# Substitutions in a minibinder against ribosomal RNA large subunit methyltransferase H

The site on ribosomal RNA large subunit methyltransferase H, from the FCB group of bacteria, posed a mixed chemical problem. Leucines and aromatic rings lay among charged side chains and exposed loops, so a binder had to cover greasy surface without stranding polar groups.

Target sequence: MKISVVCFQKNRHAELEAAEGEYLKRLAARARVEVHPIARWKDGDGVPERLCKGAHVVGLYVGGKQYTSEKLAQHLQDLMNQGRSHLVLVIGAAEGMPAGVERQVQERWSLSPLTFSHQLARLLVLEALYRSFDILGGGRYHKA

Starting binder, 71 residues in three helices: GLSPEQKKKIKKIIRKNVREYVRGKKYSDKELKSAIKELEKEIKEGEAEGEERFIQIQLKKELLALYEARQ

Folding the sequences together gives this model.
Amino acid sequence: MKISVVCFQKNRHAELEAAEGEYLKRLAARARVEVHPIARWKDGDGVPERLCKGAHVVGLYVGGKQYTSEKLAQHLQDLMNQGRSHLVLVIGAAEGMPAGVERQVQERWSLSPLTFSHQLARLLVLEALYRSFDILGGGRYHKA
Amino acid sequence: GLSPEQKKKIKKIIRKNVREYVRGKKYSDKELKSAIKELEKEIKEGEAEGEERFIQIQLKKELLALYEARQ
């Protein structure tokens, strides 16, 4: 499964990029995960087609569906079993999700009610993905 | 994994973001009590899972501290 984390952010926050790199390194054994910042857009713009063509598009919202670690892992497995080969997770701008993206969204997830800034949201997404794929891989469970 | 210095940097950023998140917000006593109870439960469960949830747990710990201060 390919996972594209698309984030609408005007400013680059370099101070956590090394930590993001560590999560991406951990994930590389389990899934192809890429982060795509978008620095310029209009409210009517969506995720560029090159990034989401044929993908299952998920918006990350405070009010979205909350998952336990186990339920998120199972949902990812279910999407893969349905033949979904590309997942797009969208983090909206500080002022909200662009209206164009709202029209593309097929599911709404909440990482936590506490998502605040783009740099934290990106880390939370990568951590949640790592946890989910670790569960699916059965890494520390004897029977898994 | 995350180095001790990376964790320290992340904690500083989390604290700043959580302070900004709660700034200017008003909470009833009922809302604070409920949120504190839920956060305490989530932190306890998350810590049992170890380092894989460091960011989520640290974020909840900072929010818990701010809610407790407003009680």

All structures and binding effects here were computed, and none was measured. Substitutions always refer to the binder, and each step was compared with the working design, the best one up to that point.

## Step 1: p.Glu52Ile/p.Leu59Val

Loop residue Glu52 lay against target Tyr130 and Arg131, while Leu59 in helix 3 covered target Leu114, Phe116 and Leu124. Predicted binding went down with this pair. The variant could not be placed reliably, leaving the loss unexplained, and the starting design was kept.

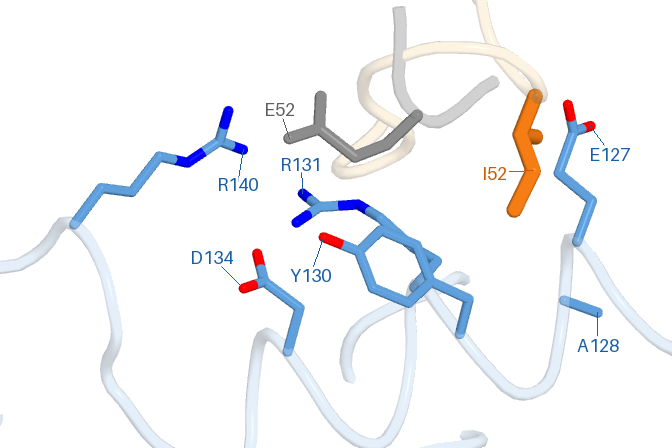
Binder p.Glu52Ile overlaid on the earlier pose, with the old side chain gray, the new one orange, and target residues including Tyr130, Arg131 and Asp134 blue. The close-ups each come from a single predicted structure, whose polar contacts are dashed; the description keeps to bonds found in a majority of the models.

## Step 2: p.Glu40Gln/p.Ile55Gln

Glu40 in helix 2 had no lasting partner, whereas Ile55 in helix 3 sat against target Leu123, Leu124 and Glu127. The substitutions severely compromised predicted affinity. No dependable pose emerged, but putting a polar amide against leucines was a plausible cost.

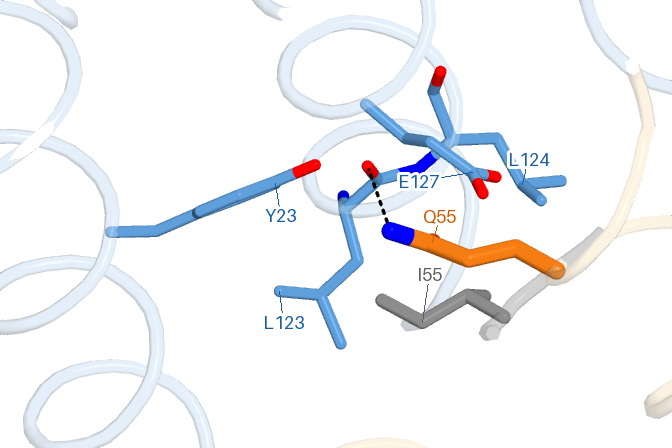
Binder p.Ile55Gln beside target Tyr23, Leu123, Leu124 and Glu127.

## Step 3: p.Gln6Met/p.Asn17Glu/p.Glu51Thr

In helix 1, Gln6 grazed target Ala18, Ala19 and Glu22, and Asn17 touched target Phe116 and Leu120 while hydrogen bonding to Ser117. Loop residue Glu51 brushed target Arg26 and Glu127. The variant's predicted affinity increased greatly, and it became the working design.

In a shifted pose, Met6 covered both alanines, Glu17 bonded to the backbone and side chain of target Ser117, and Thr51 had no stable partner. A carboxylate probably suited those hydrogen bond donors, and methionine the alanine methyls, though their contributions could not be separated.

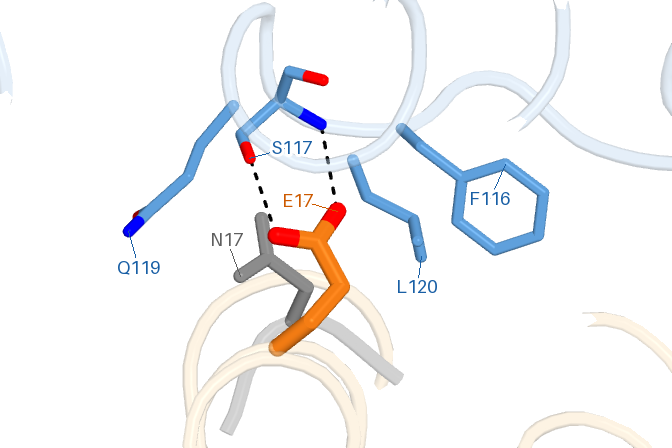
Binder p.Asn17Glu with target Phe116, Ser117 and Leu120.

## Step 4: p.Glu17Arg/p.Ala35Met/p.Glu38Lys

Glu17 held target Ser117. In helix 2, Ala35 and Glu38 met target Pro113, with Ala35 also reaching Leu114. Were the binder to take on these substitutions, the expected result would be a loss of binding.

Arg17 only skimmed target Phe116, and Met35 and Lys38 disengaged. Arginine, a hydrogen bond donor, presumably could not replace an acceptor.

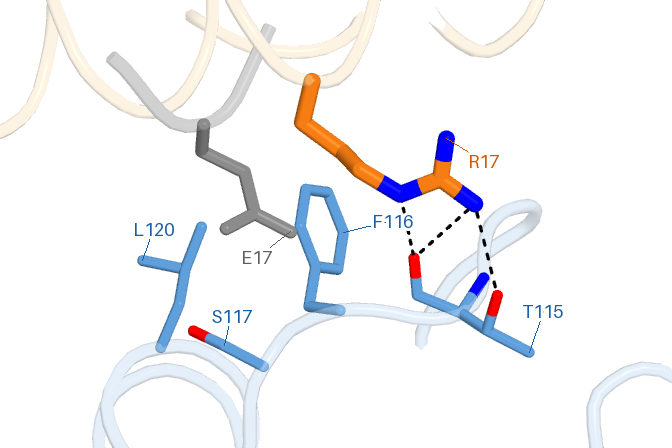
Binder p.Glu17Arg near target Phe116, Ser117 and Leu120.

## Step 5: p.Glu17Trp/p.Leu39Tyr

Glu17 again started bonded to target Ser117, and Leu39 in helix 2 rested on target Pro113. Here the pair sharply lowered predicted binding.

The binder docked differently, with Tyr39 bonded to the target Thr115 backbone. Trp17 touched target Ser117 without hydrogen bonding, again suggesting that an acceptor belonged there.

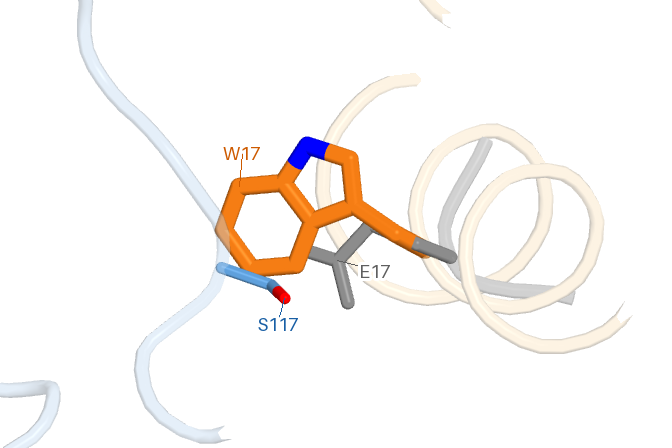
Binder p.Glu17Trp at target Ser117, with the old binder overlaid on the new pose.

## Step 6: p.Tyr21Phe/p.Tyr27Trp

Tyr21 in helix 1 leaned on target Phe116 and Ser117. Loop residue Tyr27 covered target Leu114 and bonded to the Thr115 backbone. The pair was predicted to be unfavorable for binding.

As the pose moved, Phe21 slid to target Leu114 and Trp27 lost contact. Both were still aromatic, so the tyrosines' hydroxyls or shape may have mattered.

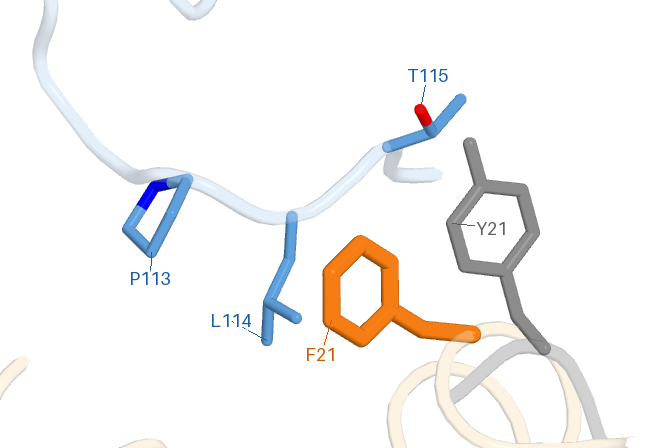
Binder p.Tyr21Phe near target Pro113, Leu114 and Thr115, overlaid in the new pose.

## Step 7: p.Glu52Ala/p.Ile55Gln

Glu52 formed a salt bridge with target Arg26 and touched Tyr130, while Ile55 nestled among target Tyr23, Leu123, Leu124 and Glu127. Computed binding went down steeply. As in step 2, no trustworthy pose was found, which cast suspicion on the shared Gln55 without isolating it.

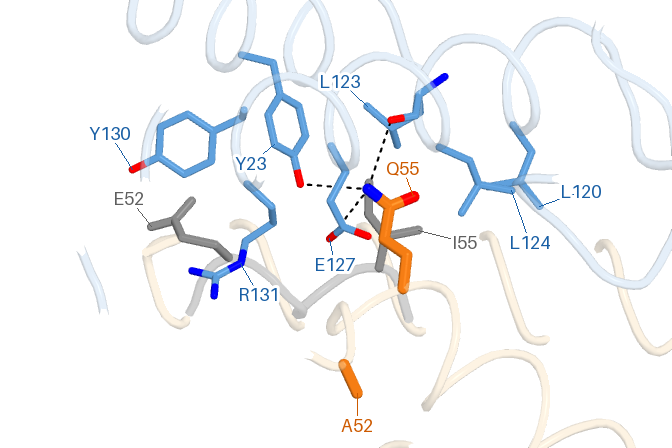
Binder p.Glu52Ala/p.Ile55Gln with target Tyr23, Leu123, Glu127 and Tyr130.

## Step 8: p.Tyr27Phe/p.Thr51Leu

Tyr27 engaged target Leu114 and the Thr115 backbone, while Thr51 had no regular partner. The substitutions badly compromised modelled affinity.

In a different pose, Phe27 was disengaged and Leu51 lay on target Leu123, Leu124 and Glu127. Removing the hydroxyl may have released an anchor, while the new leucine may have competed for the patch used by binder Ile55.

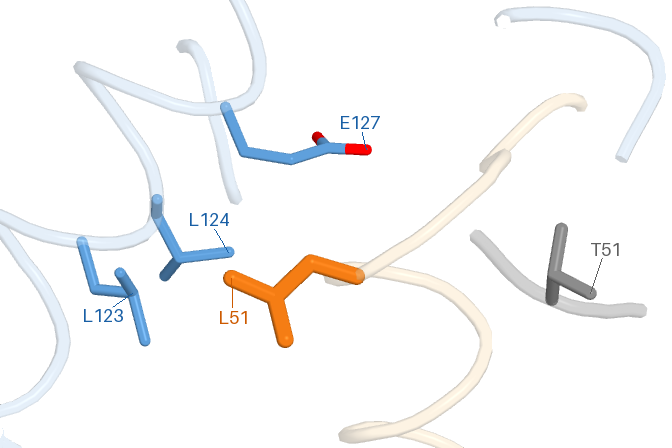
Binder p.Thr51Leu against target Leu123, Leu124 and Glu127, overlaid in the new pose.

## Step 9: p.Val22Glu/p.Glu52Tyr/p.Ile55Asn

Val22 in helix 1 touched target Phe116, Glu52 paired with target Arg26, and Ile55 covered target Leu123 and Leu124. The variant's predicted affinity decreased greatly.

The pose shifted, Glu22 left the phenylalanine, and Tyr52 touched target Tyr130 with no salt bridge. Asn55 bonded to target Tyr23 and Glu127 but lost Leu124. The new polar bonds apparently did not repay the lost packing and charge pairing.

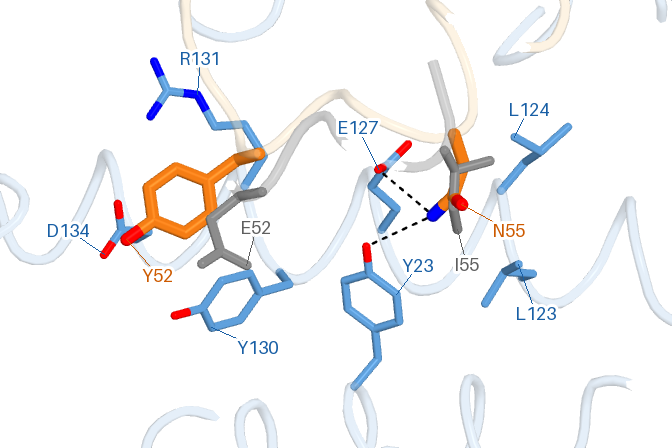
Binder p.Glu52Tyr/p.Ile55Asn among target Tyr23, Leu123, Glu127 and Tyr130.

## Step 10: p.Ala35Ile/p.Leu59Tyr

Ala35 fitted against target Pro113 and Leu114, and Leu59 against target Phe116 and Leu124. Adopting this pair would, by prediction, bring a large loss of binding.

Tyr59 bonded to the target Thr115 backbone, but Ile35 lost contact, and binder Tyr21 and Val22 came off target Phe116. The added bulk probably pushed the binder out of register.

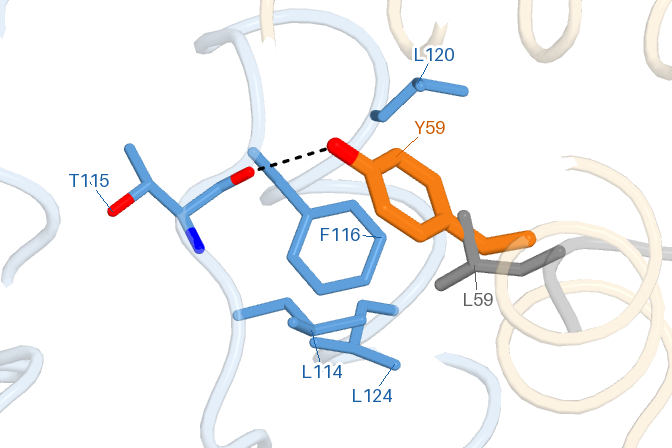
Binder p.Leu59Tyr beside target Leu114, Thr115, Phe116 and Leu120.

## Step 11: p.Ile13Val/p.Glu38Leu

Ile13 in helix 1 contacted target Glu15, and Glu38 contacted target Pro113. Here the pair raised predicted binding, and both substitutions entered the working design.

Val13 reached target Glu15, Leu16 and Gln119, while Leu38 made only glancing contacts around target Gln66 and Pro113. Binder Gln56 gained a bond to target Glu127, though the salt bridge to Arg26 went. The smaller valine may have seated helix 1 better, but its effect was not isolated.

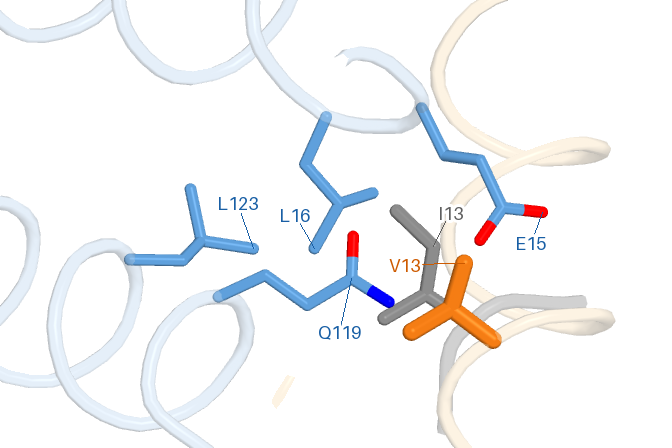
Binder p.Ile13Val with target Glu15, Leu16 and Gln119.

## Step 12: p.Val13Ser/p.Glu42Leu

Val13 sat among target Glu15, Leu16 and Gln119, while Glu42 in helix 2 had no persistent contact. The pair was strongly unfavorable for modelled binding.

Leu42 found target Pro113 in a shifted pose, but Ser13 scarcely reached target Leu16 and Gln119. Serine was perhaps too small and polar for that spot.

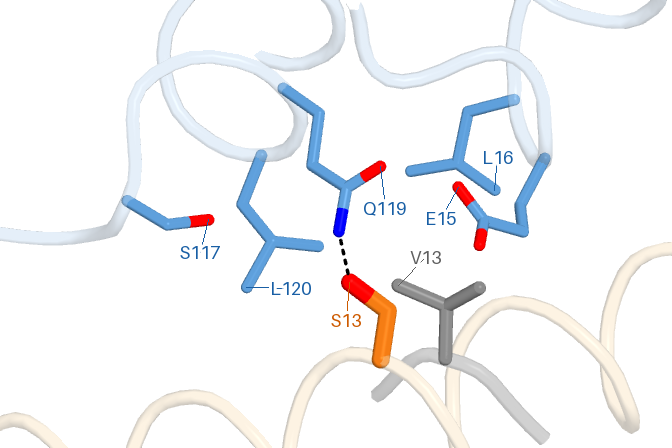
Binder p.Val13Ser near target Glu15, Leu16 and Gln119.

## Step 13: p.Met6Leu/p.Gln56Leu

Met6 lay across target Ala18, Ala19 and Glu22, and Gln56 in helix 3 bonded to target Glu127. Predicted binding went down markedly.

Leu6 kept the same partners, whereas Leu56 had none and the pose moved. Depriving the target carboxylate of a donor seemed the likelier cause.

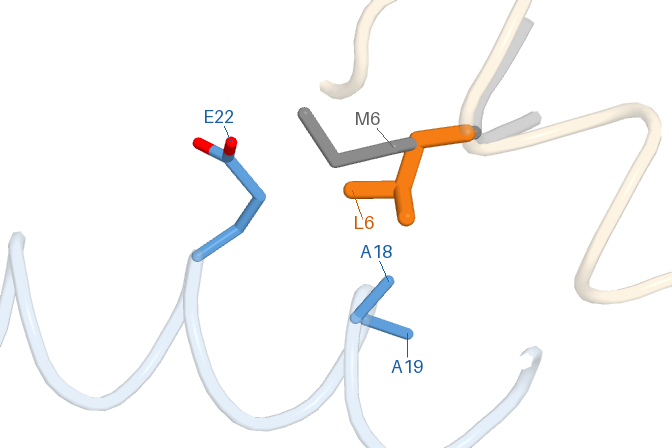
Binder p.Met6Leu against target Ala18, Ala19 and Glu22.

## Step 14: p.Val22Tyr/p.Glu45His

Val22 rested on target Phe116, and Glu45 in helix 2 skimmed target Thr68, Ser69 and Glu70. The substitutions heavily compromised computed affinity.

Tyr22 lost contact, His45 only brushed target Glu70, and binder Gln56 lost its bond to target Glu127. Tyrosine may have been too large for valine's niche.

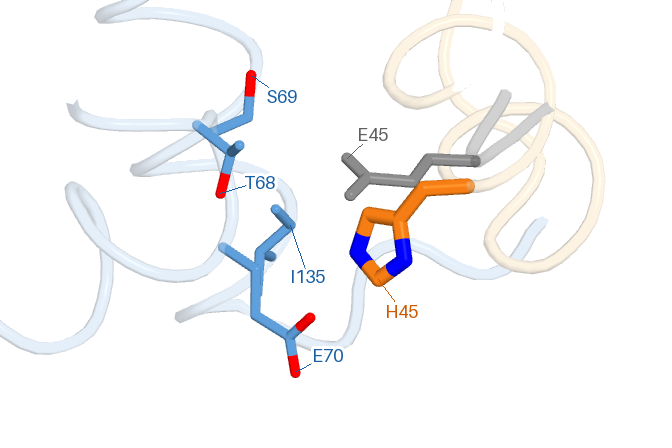
Binder p.Glu45His near target Thr68, Ser69 and Glu70.

## Step 15: p.Tyr21Pro/p.Leu59Ile

Tyr21 spanned target Thr115 to Ser117, and Leu59 touched target Phe116. The variant's expected affinity decreased sharply.

Ile59 still met the phenylalanine, but Pro21 disengaged and the pose shifted. Proline lacks both an aromatic ring and a backbone NH, so it likely cost packing and disturbed helix 1.

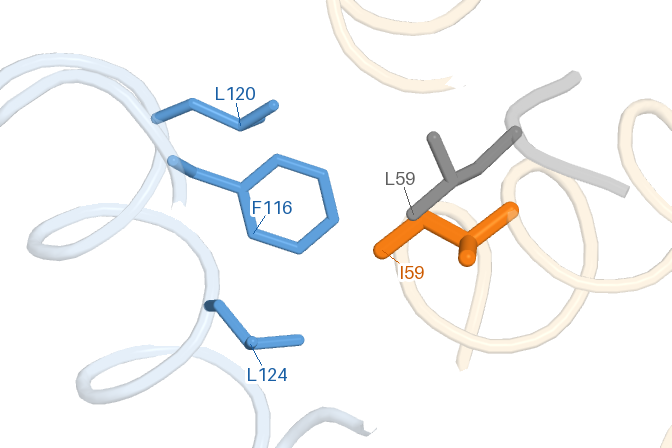
Binder p.Leu59Ile with target Phe116, Leu120 and Leu124.

## Step 16: p.Ile10Met/p.Leu59Trp

Ile10 in helix 1 bridged target Ala19 and Leu123, while Leu59 met target Phe116. Were the binder to carry both, a large loss of binding would be expected.

Met10 retained only the alanine. Trp59 spread onto target Ser117 and Leu120, and binder Glu17 lost its bond to that serine's backbone as the pose moved. The indole may have crowded this polar anchor.

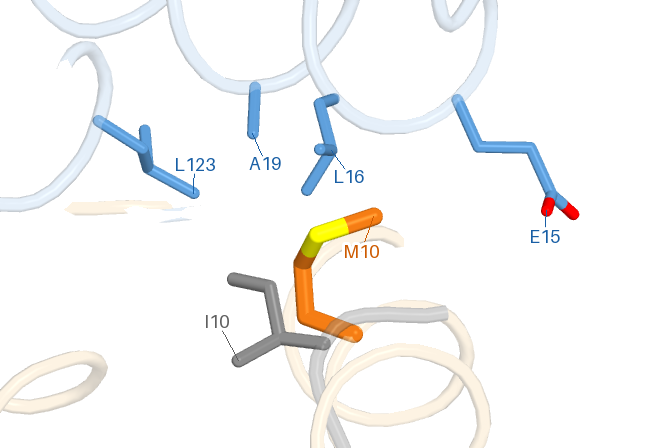
Binder p.Ile10Met near target Leu16, Ala19 and Leu123.

## Step 17: p.Tyr27His/p.Glu49Ala

Tyr27 held target Leu114 and the Thr115 backbone, while Glu49 in helix 2 sat near the like charge of target Glu70. Here the pair greatly lowered predicted binding.

Neither new residue kept a partner, and the pose shifted. Any relief of repulsion was probably outweighed by losing the tyrosine.

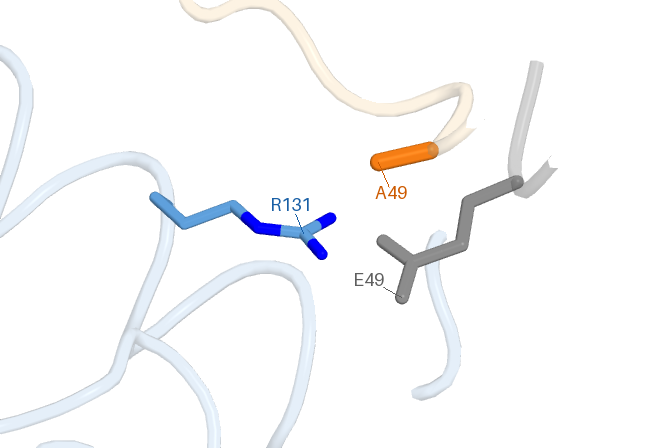
Binder p.Glu49Ala near target Arg131, overlaid in the new pose.

## Step 18: p.Lys9His/p.Glu49Asn

Lys9 in helix 1 grazed target Glu15 and Leu16, and Glu49 still faced target Glu70. The pair was favorable for predicted binding and joined the working design.

His9 bonded to the target Glu15 backbone, while Asn49 bonded to target Glu70 and touched Ile135. Binder Glu45 also gained a bond to target Thr68. Trading repulsion for a hydrogen bond plausibly helped, although His9 could share the credit.

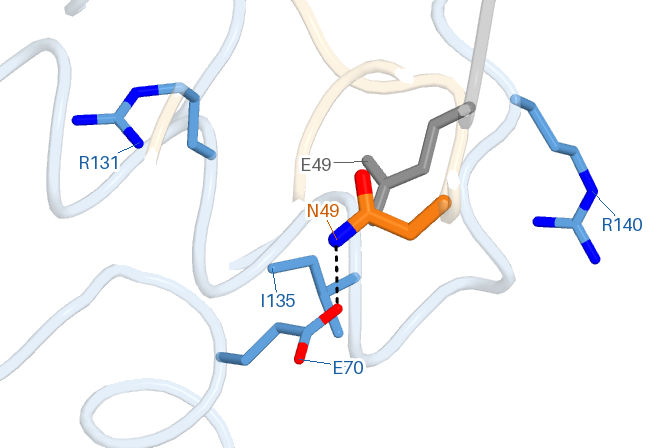
Binder p.Glu49Asn beside target Glu70, Arg131 and Ile135.

## Step 19: p.Glu52Met/p.Gln56Trp

Glu52 bonded to target Tyr23 and paired with Arg26, despite lying near Glu127. Gln56 bonded to target Glu127 and touched Arg131. Predicted binding went down steeply.

In a shifted pose, Met52 lay on target Tyr23 and Leu123, and Trp56 on target Leu123, Leu124 and Glu127. Nonpolar contact apparently could not replace the polar network.

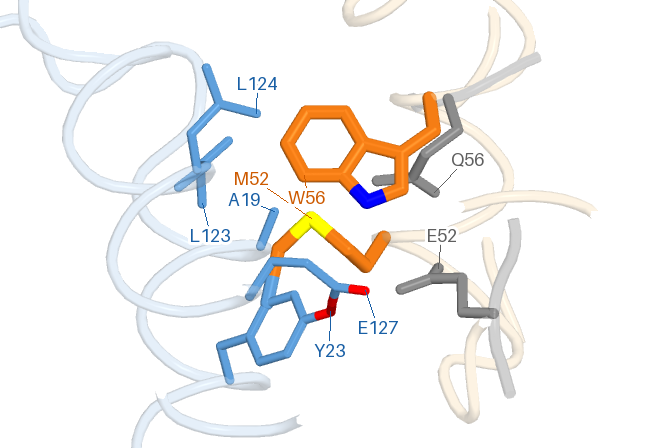
Binder p.Glu52Met/p.Gln56Trp with target Tyr23, Leu123, Leu124 and Glu127, overlaid in the new pose.

## The resulting design

The best design came from step 18 and carried p.Gln6Met/p.Lys9His/p.Ile13Val/p.Asn17Glu/p.Glu38Leu/p.Glu49Asn/p.Glu51Thr. Its predicted binding was far better than that of the starting design, and its interface was modelled with confidence.

Final sequence: GLSPEMKKHIKKVIRKEVREYVRGKKYSDKELKSAIKLLEKEIKEGEANGTERFIQIQLKKELLALYEARQ

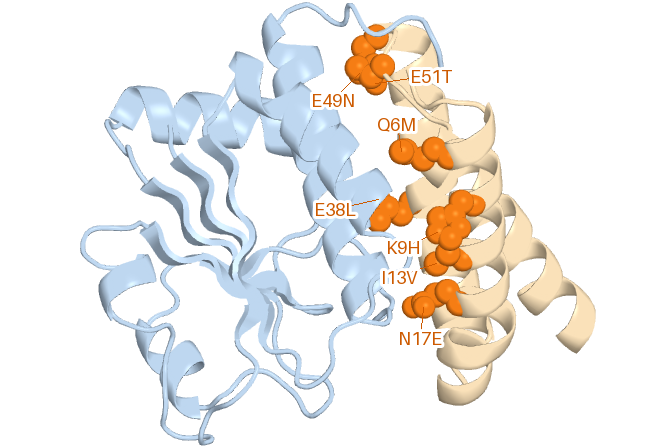
The whole final complex, with the target pale blue, the binder pale orange and the substituted side chains as orange spheres.

## What the predictions favored

Because substitutions always came in groups, the preferences at single positions remained inferences. Along the target loop from Pro113 to Ser117, the predictions favored a binder with a carboxylate at 17, tyrosines at 21 and 27, and compact nonpolar side chains at 22 and 35. Against target Glu15 to Glu22, they favored binder Met6, a hydrogen bonding His9 and a small hydrophobe at 13.

The hydrophobic patch around target Phe116, Leu123 and Leu124 suited the binder's aliphatic Ile55 and Leu59. Its charged rim suited polar partners: binder Gln56 for target Glu127, binder Asn49 for target Glu70, and binder Glu52 for target Arg26.

The predictions argued against polar residues at binder positions 13 and 55, arginine or tryptophan at 17, extra bulk at 22, 35 and 59, and hydrophobes at 52 and 56. They also disfavored replacing either tyrosine, even with another aromatic ring.